# Side-chain replacements in a nanobody against ThiS

The target is the sulfur carrier protein ThiS from Halobiforma.

Target sequence: MQLECVFFGPFRDAVGEKTVHHEVEADRDADRVTVGTLLADLEATYPDLEGELLADDGTATAGDTVVTVDERNVTHLDGLETELDPSSVVRMIPSVYGG

Starting nanobody, numbered sequentially along the chain: QVQLQESGGGLVMTGGSLRLSCAVSGRTHAVYAMAWFRQAPGKEREFVSGMNWRVGPTYSADSVKDRFTISRDKTKNTVYLQMNSLKPEDTAVYYCAAAPYFSEDRYSNERHYHYWGQGTQVTVSS

This is the structural model for those sequences.
């Protein structure tokens, strides 16, 4: 599944681009691609993102990171369980002022 | 991509023991949760035991918690299921599963797991 991912601030620097169409390789179960799936795959793909998107135990987004799907904060959706489809636009927004 | 490969299944007598292994390969840094599920003929696939792969807590279904133990070897990227005091009711295909994040609410739900092995048959004879 290919997803439009938009990176802000330090995340943009870590990836090298503002917008990436990222391929998620969960090919046997593509209908279960979630925000959690995407964030883990991004951390595994970009070394400078490691530890920046997911909490250390993988139960939530990292504490100072905002993630939106189609301009809705995932905290108002199903969090990491929020399901994604190929039309989804996911934005990763760091807390640039420290919180 | 994450690939899972189970081994260790087979035929065992009631009261016996088996140790299942699941080798994890590919993008192993994308894995936060590991679990074992099983499916007996004609039944729904059910949760057996799982763990937070990164920080270590383990969880087991009540029906097996005193007999089955999940563990890991991070140096070999392998998760294990030690099965003791086996009963005919434990006869099933056992599946290893992995997820890219850990859900405290859904860790026992098969829909949480995005990567699955092919399964290994465990048969417990009377």
């Amino acid at each position: 599944m290919q997803l439009e991912c938009v990176f802000f601030g330090p995340f943009r620097d870590a990836v090298g681009e503002k917008t990436v169409h990222h391929e998620v390789e969960a090919d046997r179960d593509a209908d279960r691609v979630t925000v959690g799936t995407l964030l883990a795959d991004l951390e595994a793909t970009y070394p400078d993102l490691e530890g920046e998107l997911l909490a250390d135990d993988g139960t939530a987004t990292a504490g100072d990171t905002v993630v939106t799907v189609d301009e809705r904060n995932v905290t108002h959706l199903d969090g990491l369980e929020t399901e994604l489809d190929p039309s989804s636009v996911v934005r990763m927004i760091p807390s640039v002022y420290g919180g | 991509q994450v690939q899972l490969q189970e081994s260790g299944g087979g035929l065992v007598m009631t009261g016996g023991s088996l140790r299942l292994s699941c080798a994890v390969s590919g993008r192993t840094h994308a894995v936060y949760a590991m679990a074992w599920f099983r499916q007996a003929p004609g039944k729904e696939r059910e949760f057996v035991s799982g763990m937070n792969w990164r920080v270590g807590p383990t969880y087991s279904a009540d029906s097996v918690k005193d007999r089955f133990t999940i563990s890991r070897d991070k140096t070999k990227n392998t998760v294990y299921l030690q099965m003791n005091s086996l009963k005919p009711e434990d006869t099933a295909v056992y599946y290893c599963a992995a997820a890219p994040y850990f859900s405290e609410d859904r860790y026992s739900n098969e829909r949480h797991y995005h990567y699955w092995g092919q399964g290994t048959q465990v048969t417990v004879s009377s």

All structures and binding outcomes here are computed predictions, not measurements.

## Step 1: Pro100 to Ser, His114 to Tyr

With Pro100 to Ser and His114 to Tyr, the binder is predicted to bind less tightly than the starting design, which remains the incumbent. In CDR3, Pro100 packs against the target's helical Thr37, and His114 hydrogen-bonds to it. The variant has no reliable placement, perhaps because serine loosens a loop that proline stiffens.

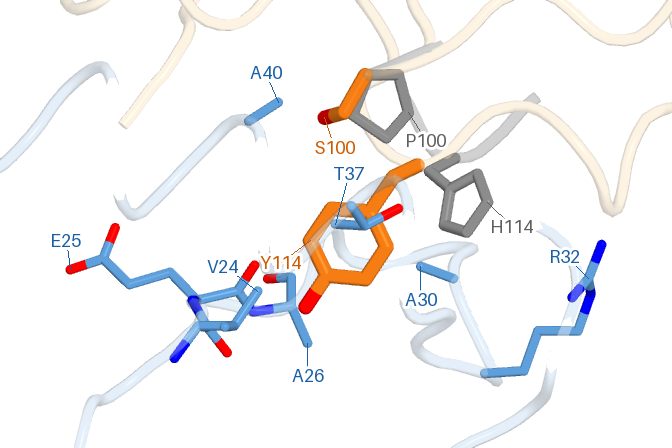
Pro100 to Ser and His114 to Tyr near target Arg32, Thr37 and Ala40, with old side chains gray, new ones orange and target residues blue. Dashes in these pictures mark polar contacts in a single prediction; a bond that most other predictions lack is treated as absent in the text.

## Step 2: Tyr101 to Met, Tyr113 to Lys

This CDR3 variant is expected to be less able to bind, and is dropped. Tyr101 hydrogen-bonds to target Thr34 and Glu81 and lies against Gly36 and Leu80, while Tyr113 makes no lasting contact. Methionine lacks both ring and hydroxyl, which may explain why no convincing complex emerges.

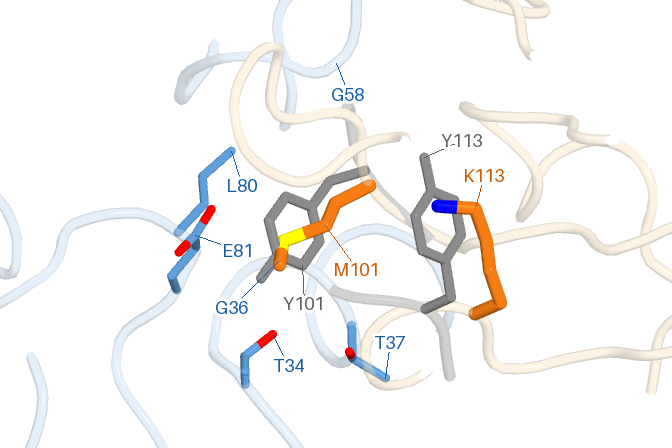
Tyr101 to Met and Tyr113 to Lys, with target Thr34, Leu80 and Glu81.

## Step 3: Arg54 to Lys, Tyr115 to Asn

These replacements give a tighter predicted binder, which becomes the incumbent. In CDR2, lysine only grazes target Asp56, as arginine did. Neither residue at CDR3 position 115 holds a contact, and binder Tyr32 stops packing against target Asp57. The contacts do not explain the gain.

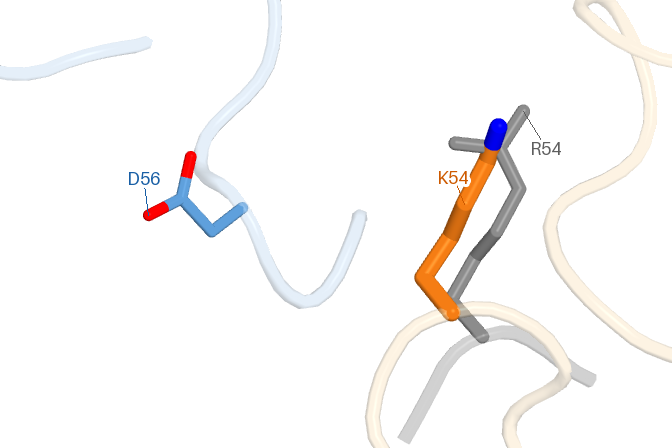
Arg54 to Lys beside target Asp56.

## Step 4: His29 to Tyr, Arg106 to Ser

With this pair, modelled binding is about as tight as before, so the incumbent stays. In CDR1, Tyr29 keeps histidine's packing on target Ala44 but trades a hydrogen bond to Glu50 for one to the Ala44 backbone. In CDR3, Ser106 turns a salt bridge with target Glu81 into a hydrogen bond and removes a positive charge near target Arg32. Gains and losses may cancel.

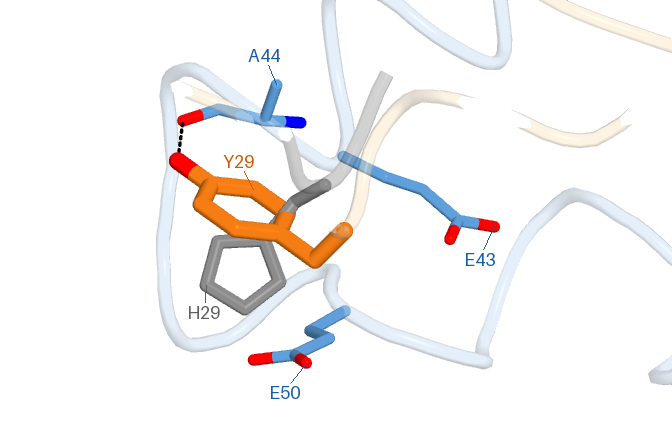
His29 to Tyr, with target Glu43, Ala44 and Glu50.

## Step 5: Tyr101 to Asn, His114 to Glu

This variant is predicted to be far less able to bind, and is discarded without a dependable placement. Asparagine is probably too short to cover target Gly36, Leu80 and Glu81 as tyrosine does. In the incumbent, His114 touches target Asp31 and Thr37 and bonds to the Arg32 backbone, so glutamate might be repelled by Asp31.

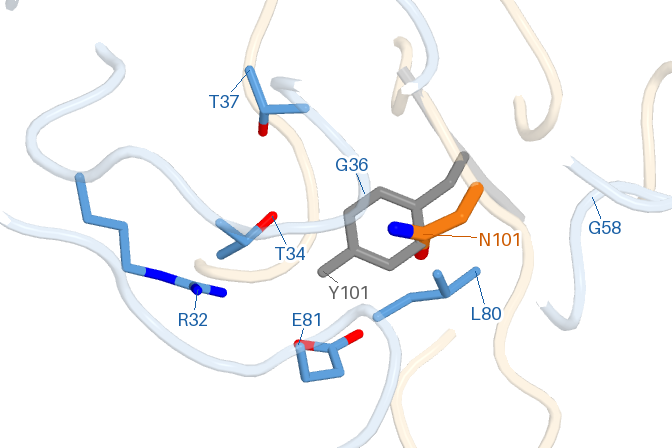
Tyr101 to Asn, with target Gly36, Leu80 and Glu81.

## Step 6: Ala30 to Gln, Phe102 to Lys

The result is a much looser predicted binder, and the incumbent stands. Ala30 in CDR1 only brushes target Ala40 and Ala44. Phe102 in CDR3 pairs its backbone with target Gly58 and rests on Thr59. Lysine could keep the backbone bond but offers no flat ring, a possible reason the binding arrangement becomes uncertain.

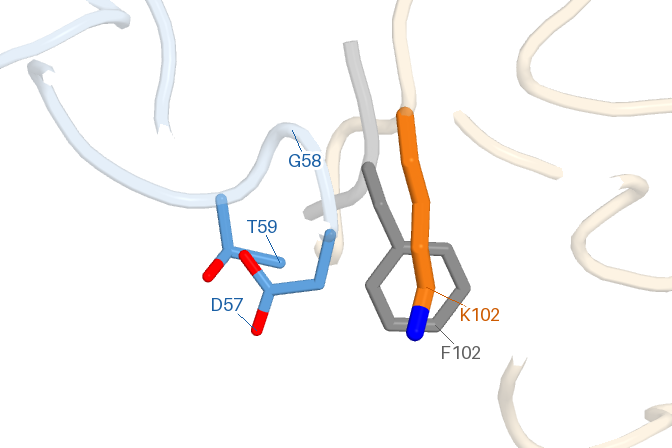
Phe102 to Lys, with target Gly58 and Thr59.

## Step 7: Ala30 to Val, His114 to Arg

With these replacements, predicted binding is essentially unchanged, and neither is kept. The larger Val30 packs against target Ala44. Arg114 still touches target Thr37 but bonds to the backbone of Glu25 instead of Arg32. Binder Arg27 and Tyr32 lose hydrogen bonds, possibly offsetting the added packing.

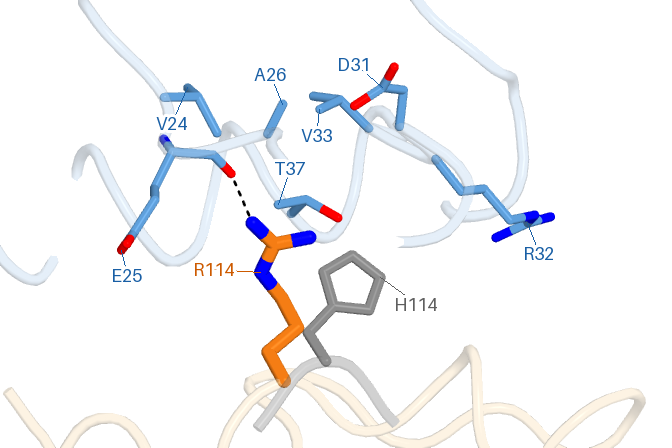
His114 to Arg, with target Glu25, Arg32 and Thr37.

## Step 8: Tyr32 to Thr, Arg106 to Ser

This variant is expected to bind better and becomes the incumbent. In CDR1, Thr32 gives up tyrosine's contacts with target Glu43 and Leu54 but still touches Gly58. Ser106 again hydrogen-bonds to target Glu81. Binder Pro100, Ser103 and Arg111 gain packing on target Ala40, Glu81 and Arg32, respectively. The smaller side chains may let CDR3 settle closer, though neither is tested alone.

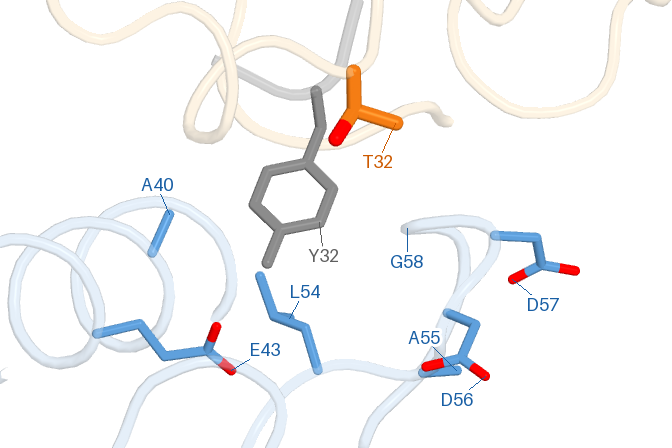
Tyr32 to Thr, with target Glu43, Leu54 and Gly58.

## Step 9: Arg27 to Phe, Val55 to Arg

This pair yields a far looser predicted binder and is rejected. In CDR1, Phe27 keeps arginine's packing on target Ala44 but cannot supply its hydrogen bond to that backbone. In CDR2, Arg55 retains valine's contact with target Asp57 and adds a salt bridge. These contacts hardly explain so large a loss, but they show that a new salt bridge guarantees nothing.

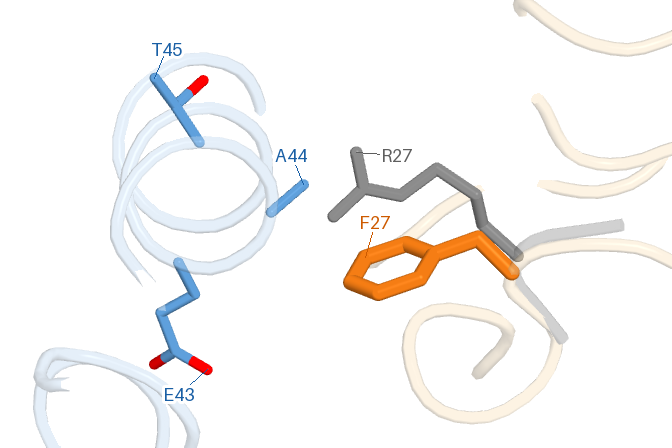
Arg27 to Phe, with target Ala44 and Thr45.

## Step 10: Lys54 to Arg, Ser106 to Pro

With these replacements, the binder is modelled as binding much less tightly, with no settled position, and the incumbent stays. Lys54 scarcely reaches target Asp56, and the starting design accommodated arginine there. Suspicion therefore falls on proline, which removes serine's bond to target Glu81 and may distort CDR3.

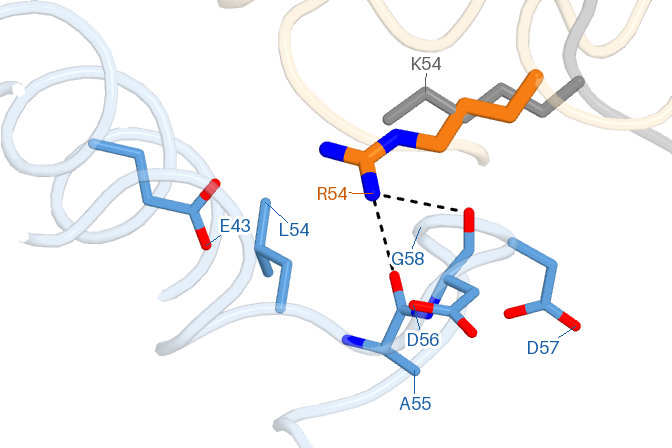
Lys54 to Arg, with target Asp56 and Asp57.

## Step 11: Arg111 to Ala, His114 to Tyr

This variant is predicted to be much less able to bind, and is set aside. In CDR3, Arg111 lies against target Ala30 and Arg32, while His114 touches Asp31 and bonds to the Arg32 backbone. Changing both may undo the hold on this target loop, as no trustworthy complex appears.

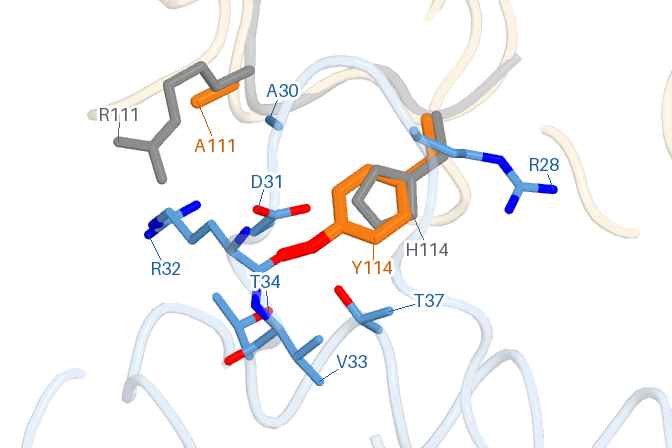
Arg111 to Ala and His114 to Tyr, with target Ala30, Asp31 and Arg32.

## Step 12: Thr32 to Ser, Asn52 to Gln

The outcome is a far weaker predicted binder that cannot be placed reliably, so both replacements are dropped. Thr32 rests on target Gly58, and Asn52 in CDR2 bonds to the target's Asp57 backbone. Losing a methyl group and lengthening an amide are small changes, which suggests that this patch needs an exact fit.

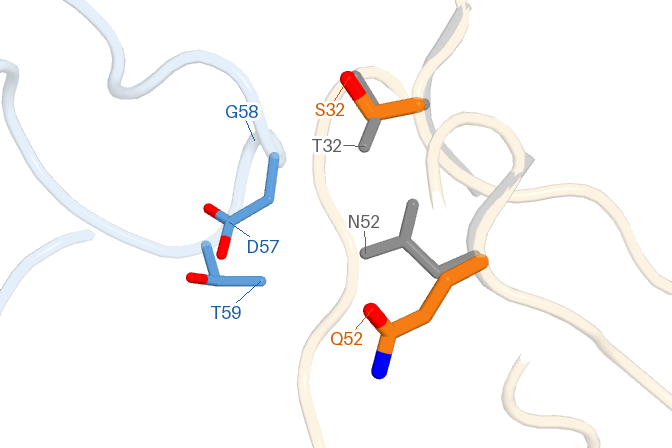
Thr32 to Ser and Asn52 to Gln overlaid on the earlier complex, with target Asp57 and Gly58.

## Step 13: Val55 to Leu, Ser103 to Tyr

With this pair, computed binding is far weaker, and the incumbent is retained. Val55 packs against target Asp57, while Ser103 sits against target Glu81 and hydrogen-bonds to it. Both replacements add bulk, so crowding is plausible, though the variant's placement is too uncertain to show it.

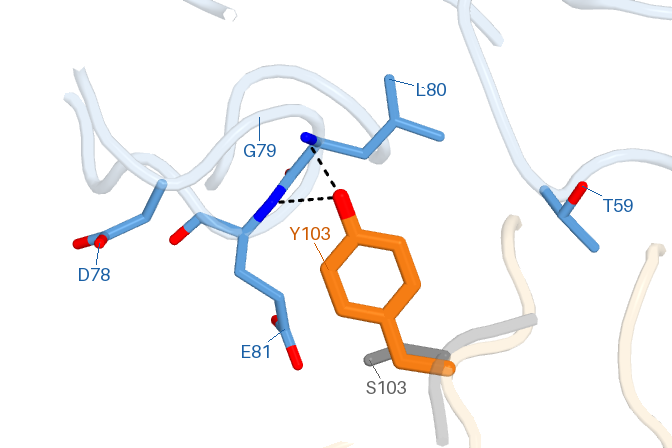
Ser103 to Tyr, with target Thr59, Leu80 and Glu81.

## Step 14: Asn52 to Arg, Tyr101 to Arg

This variant is expected to be far less able to bind, and is not kept. No credible complex forms, despite the acidic target residues nearby. Arginine probably reproduces neither Asn52's short reach to the target's Asp57 backbone nor Tyr101's fit among target Thr34, Gly36, Leu80 and Glu81.

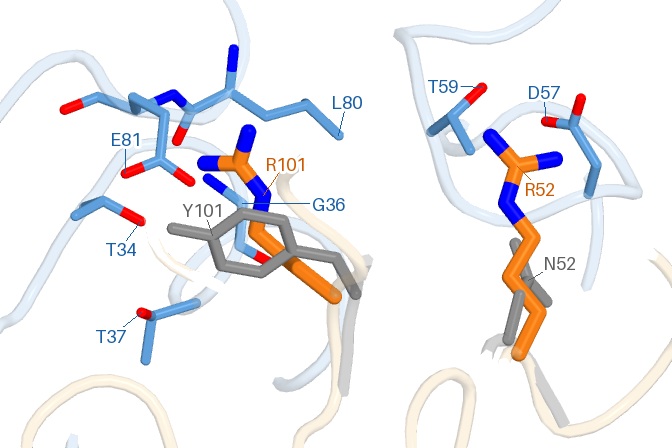
Asn52 to Arg and Tyr101 to Arg overlaid on the earlier complex, with target Asp57, Leu80 and Glu81.

## Step 15: Ser106 to Leu, His114 to Tyr

These replacements give a much looser predicted binder with no clear placement, and the incumbent stands. Leucine cannot make serine's hydrogen bond to target Glu81, and tyrosine may not fit where histidine meets target Asp31 and Arg32. Tyr114 again accompanies a loss, but always with a partner, so its share is unknown.

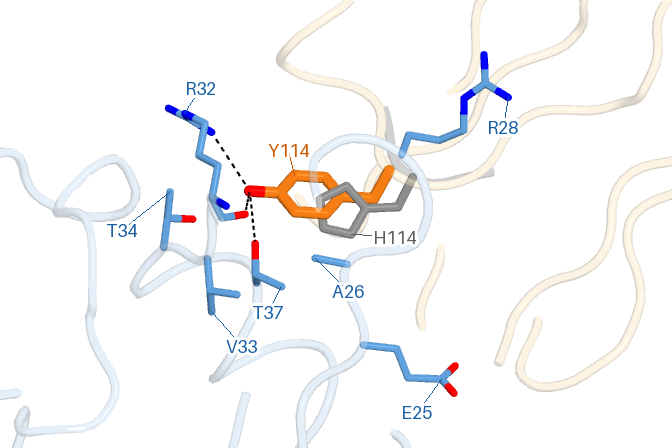
His114 to Tyr, with target Arg28, Arg32 and Thr37.

## Step 16: Lys54 to Asn, Arg111 to His

With this pair, the binder is predicted to bind far less tightly, and neither replacement is adopted. Asn54 only skims target Asp56 and Asp57. His111 preserves packing on target Ala30 and Arg32 and adds a bond to the Ala30 backbone. The contacts leave the loss unexplained, although removing positive charges may matter against this acidic target.

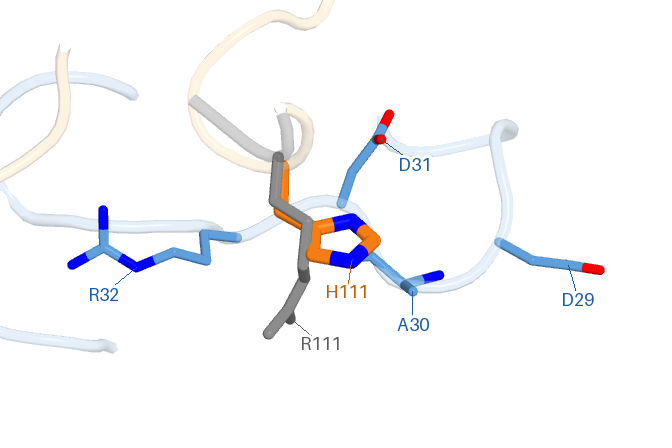
Arg111 to His, with target Ala30 and Arg32.

## Step 17: His29 to Tyr, His114 to Phe

This variant is predicted to be far better able to bind, and becomes the incumbent. Position 29 stays peripheral, brushing target Arg28 instead of Glu50. Phe114 gives up histidine's contacts for packing against target Arg28, Arg32 and Thr37, and pairs its backbone with Asp29. Binder Gln1 gains contact with target Asp27, while binder Arg27 leaves target Ala44. Phenylalanine's nonpolar face plausibly drives the gain, since Tyr29 brought none in step 4, but it is not tested alone.

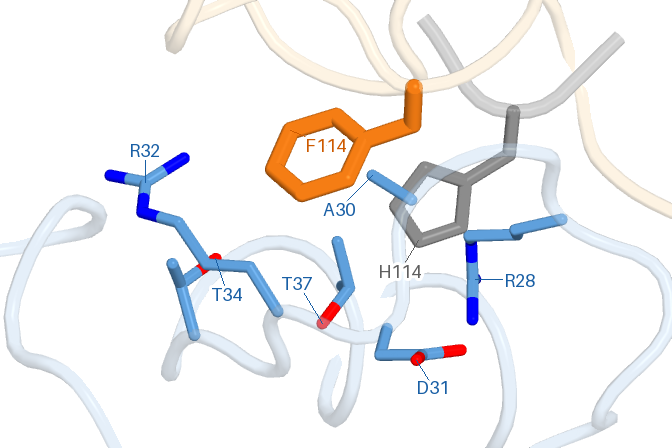
His114 to Phe, with target Arg28, Arg32 and Thr37.

## The resulting design

The best design comes from step 17, with a confidently modelled interface and far stronger predicted binding than the start. It carries Tyr29, Thr32, Lys54, Ser106, Phe114 and Asn115.

Final sequence: QVQLQESGGGLVMTGGSLRLSCAVSGRTYAVTAMAWFRQAPGKEREFVSGMNWKVGPTYSADSVKDRFTISRDKTKNTVYLQMNSLKPEDTAVYYCAAAPYFSEDSYSNERHYFNWGQGTQVTVSS

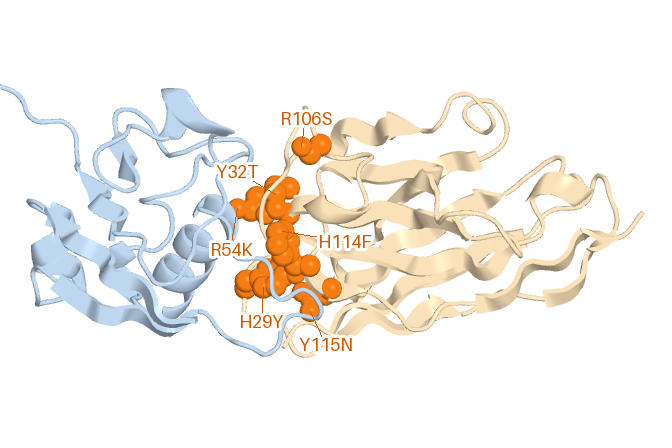
The final complex, with the target pale blue, the binder pale orange and side chains that differ from the start as orange spheres.

## What this target wants from a binder

The predictions favor aromatic side chains at key CDR3 positions. Binder Tyr101 offers a ring to target Gly36 and Leu80 and hydrogen-bonds to Thr34 and Glu81. Binder Phe102 covers target Thr59 and pairs with the Gly58 backbone. Binder Phe114 lies against target Arg28, Arg32 and Thr37, while nearby binder Arg111 forms a salt bridge with target Glu83.

Around these, the predictions favor compact residues: binder Thr32, Asn52 and Val55 against target Asp57 and Gly58, Pro100 against the helix at target Thr37 and Ala40, and small polar serines at binder positions 103 and 106.

Because replacements come in pairs, individual blame is uncertain. Still, the predictions argue against replacing binder Tyr101, Phe102 or Arg111, enlarging positions 52, 55 or 103, placing proline or leucine at 106, or treating tyrosine as interchangeable with phenylalanine at 114. Positive charge added to this acidic interface appears to be no substitute for fit.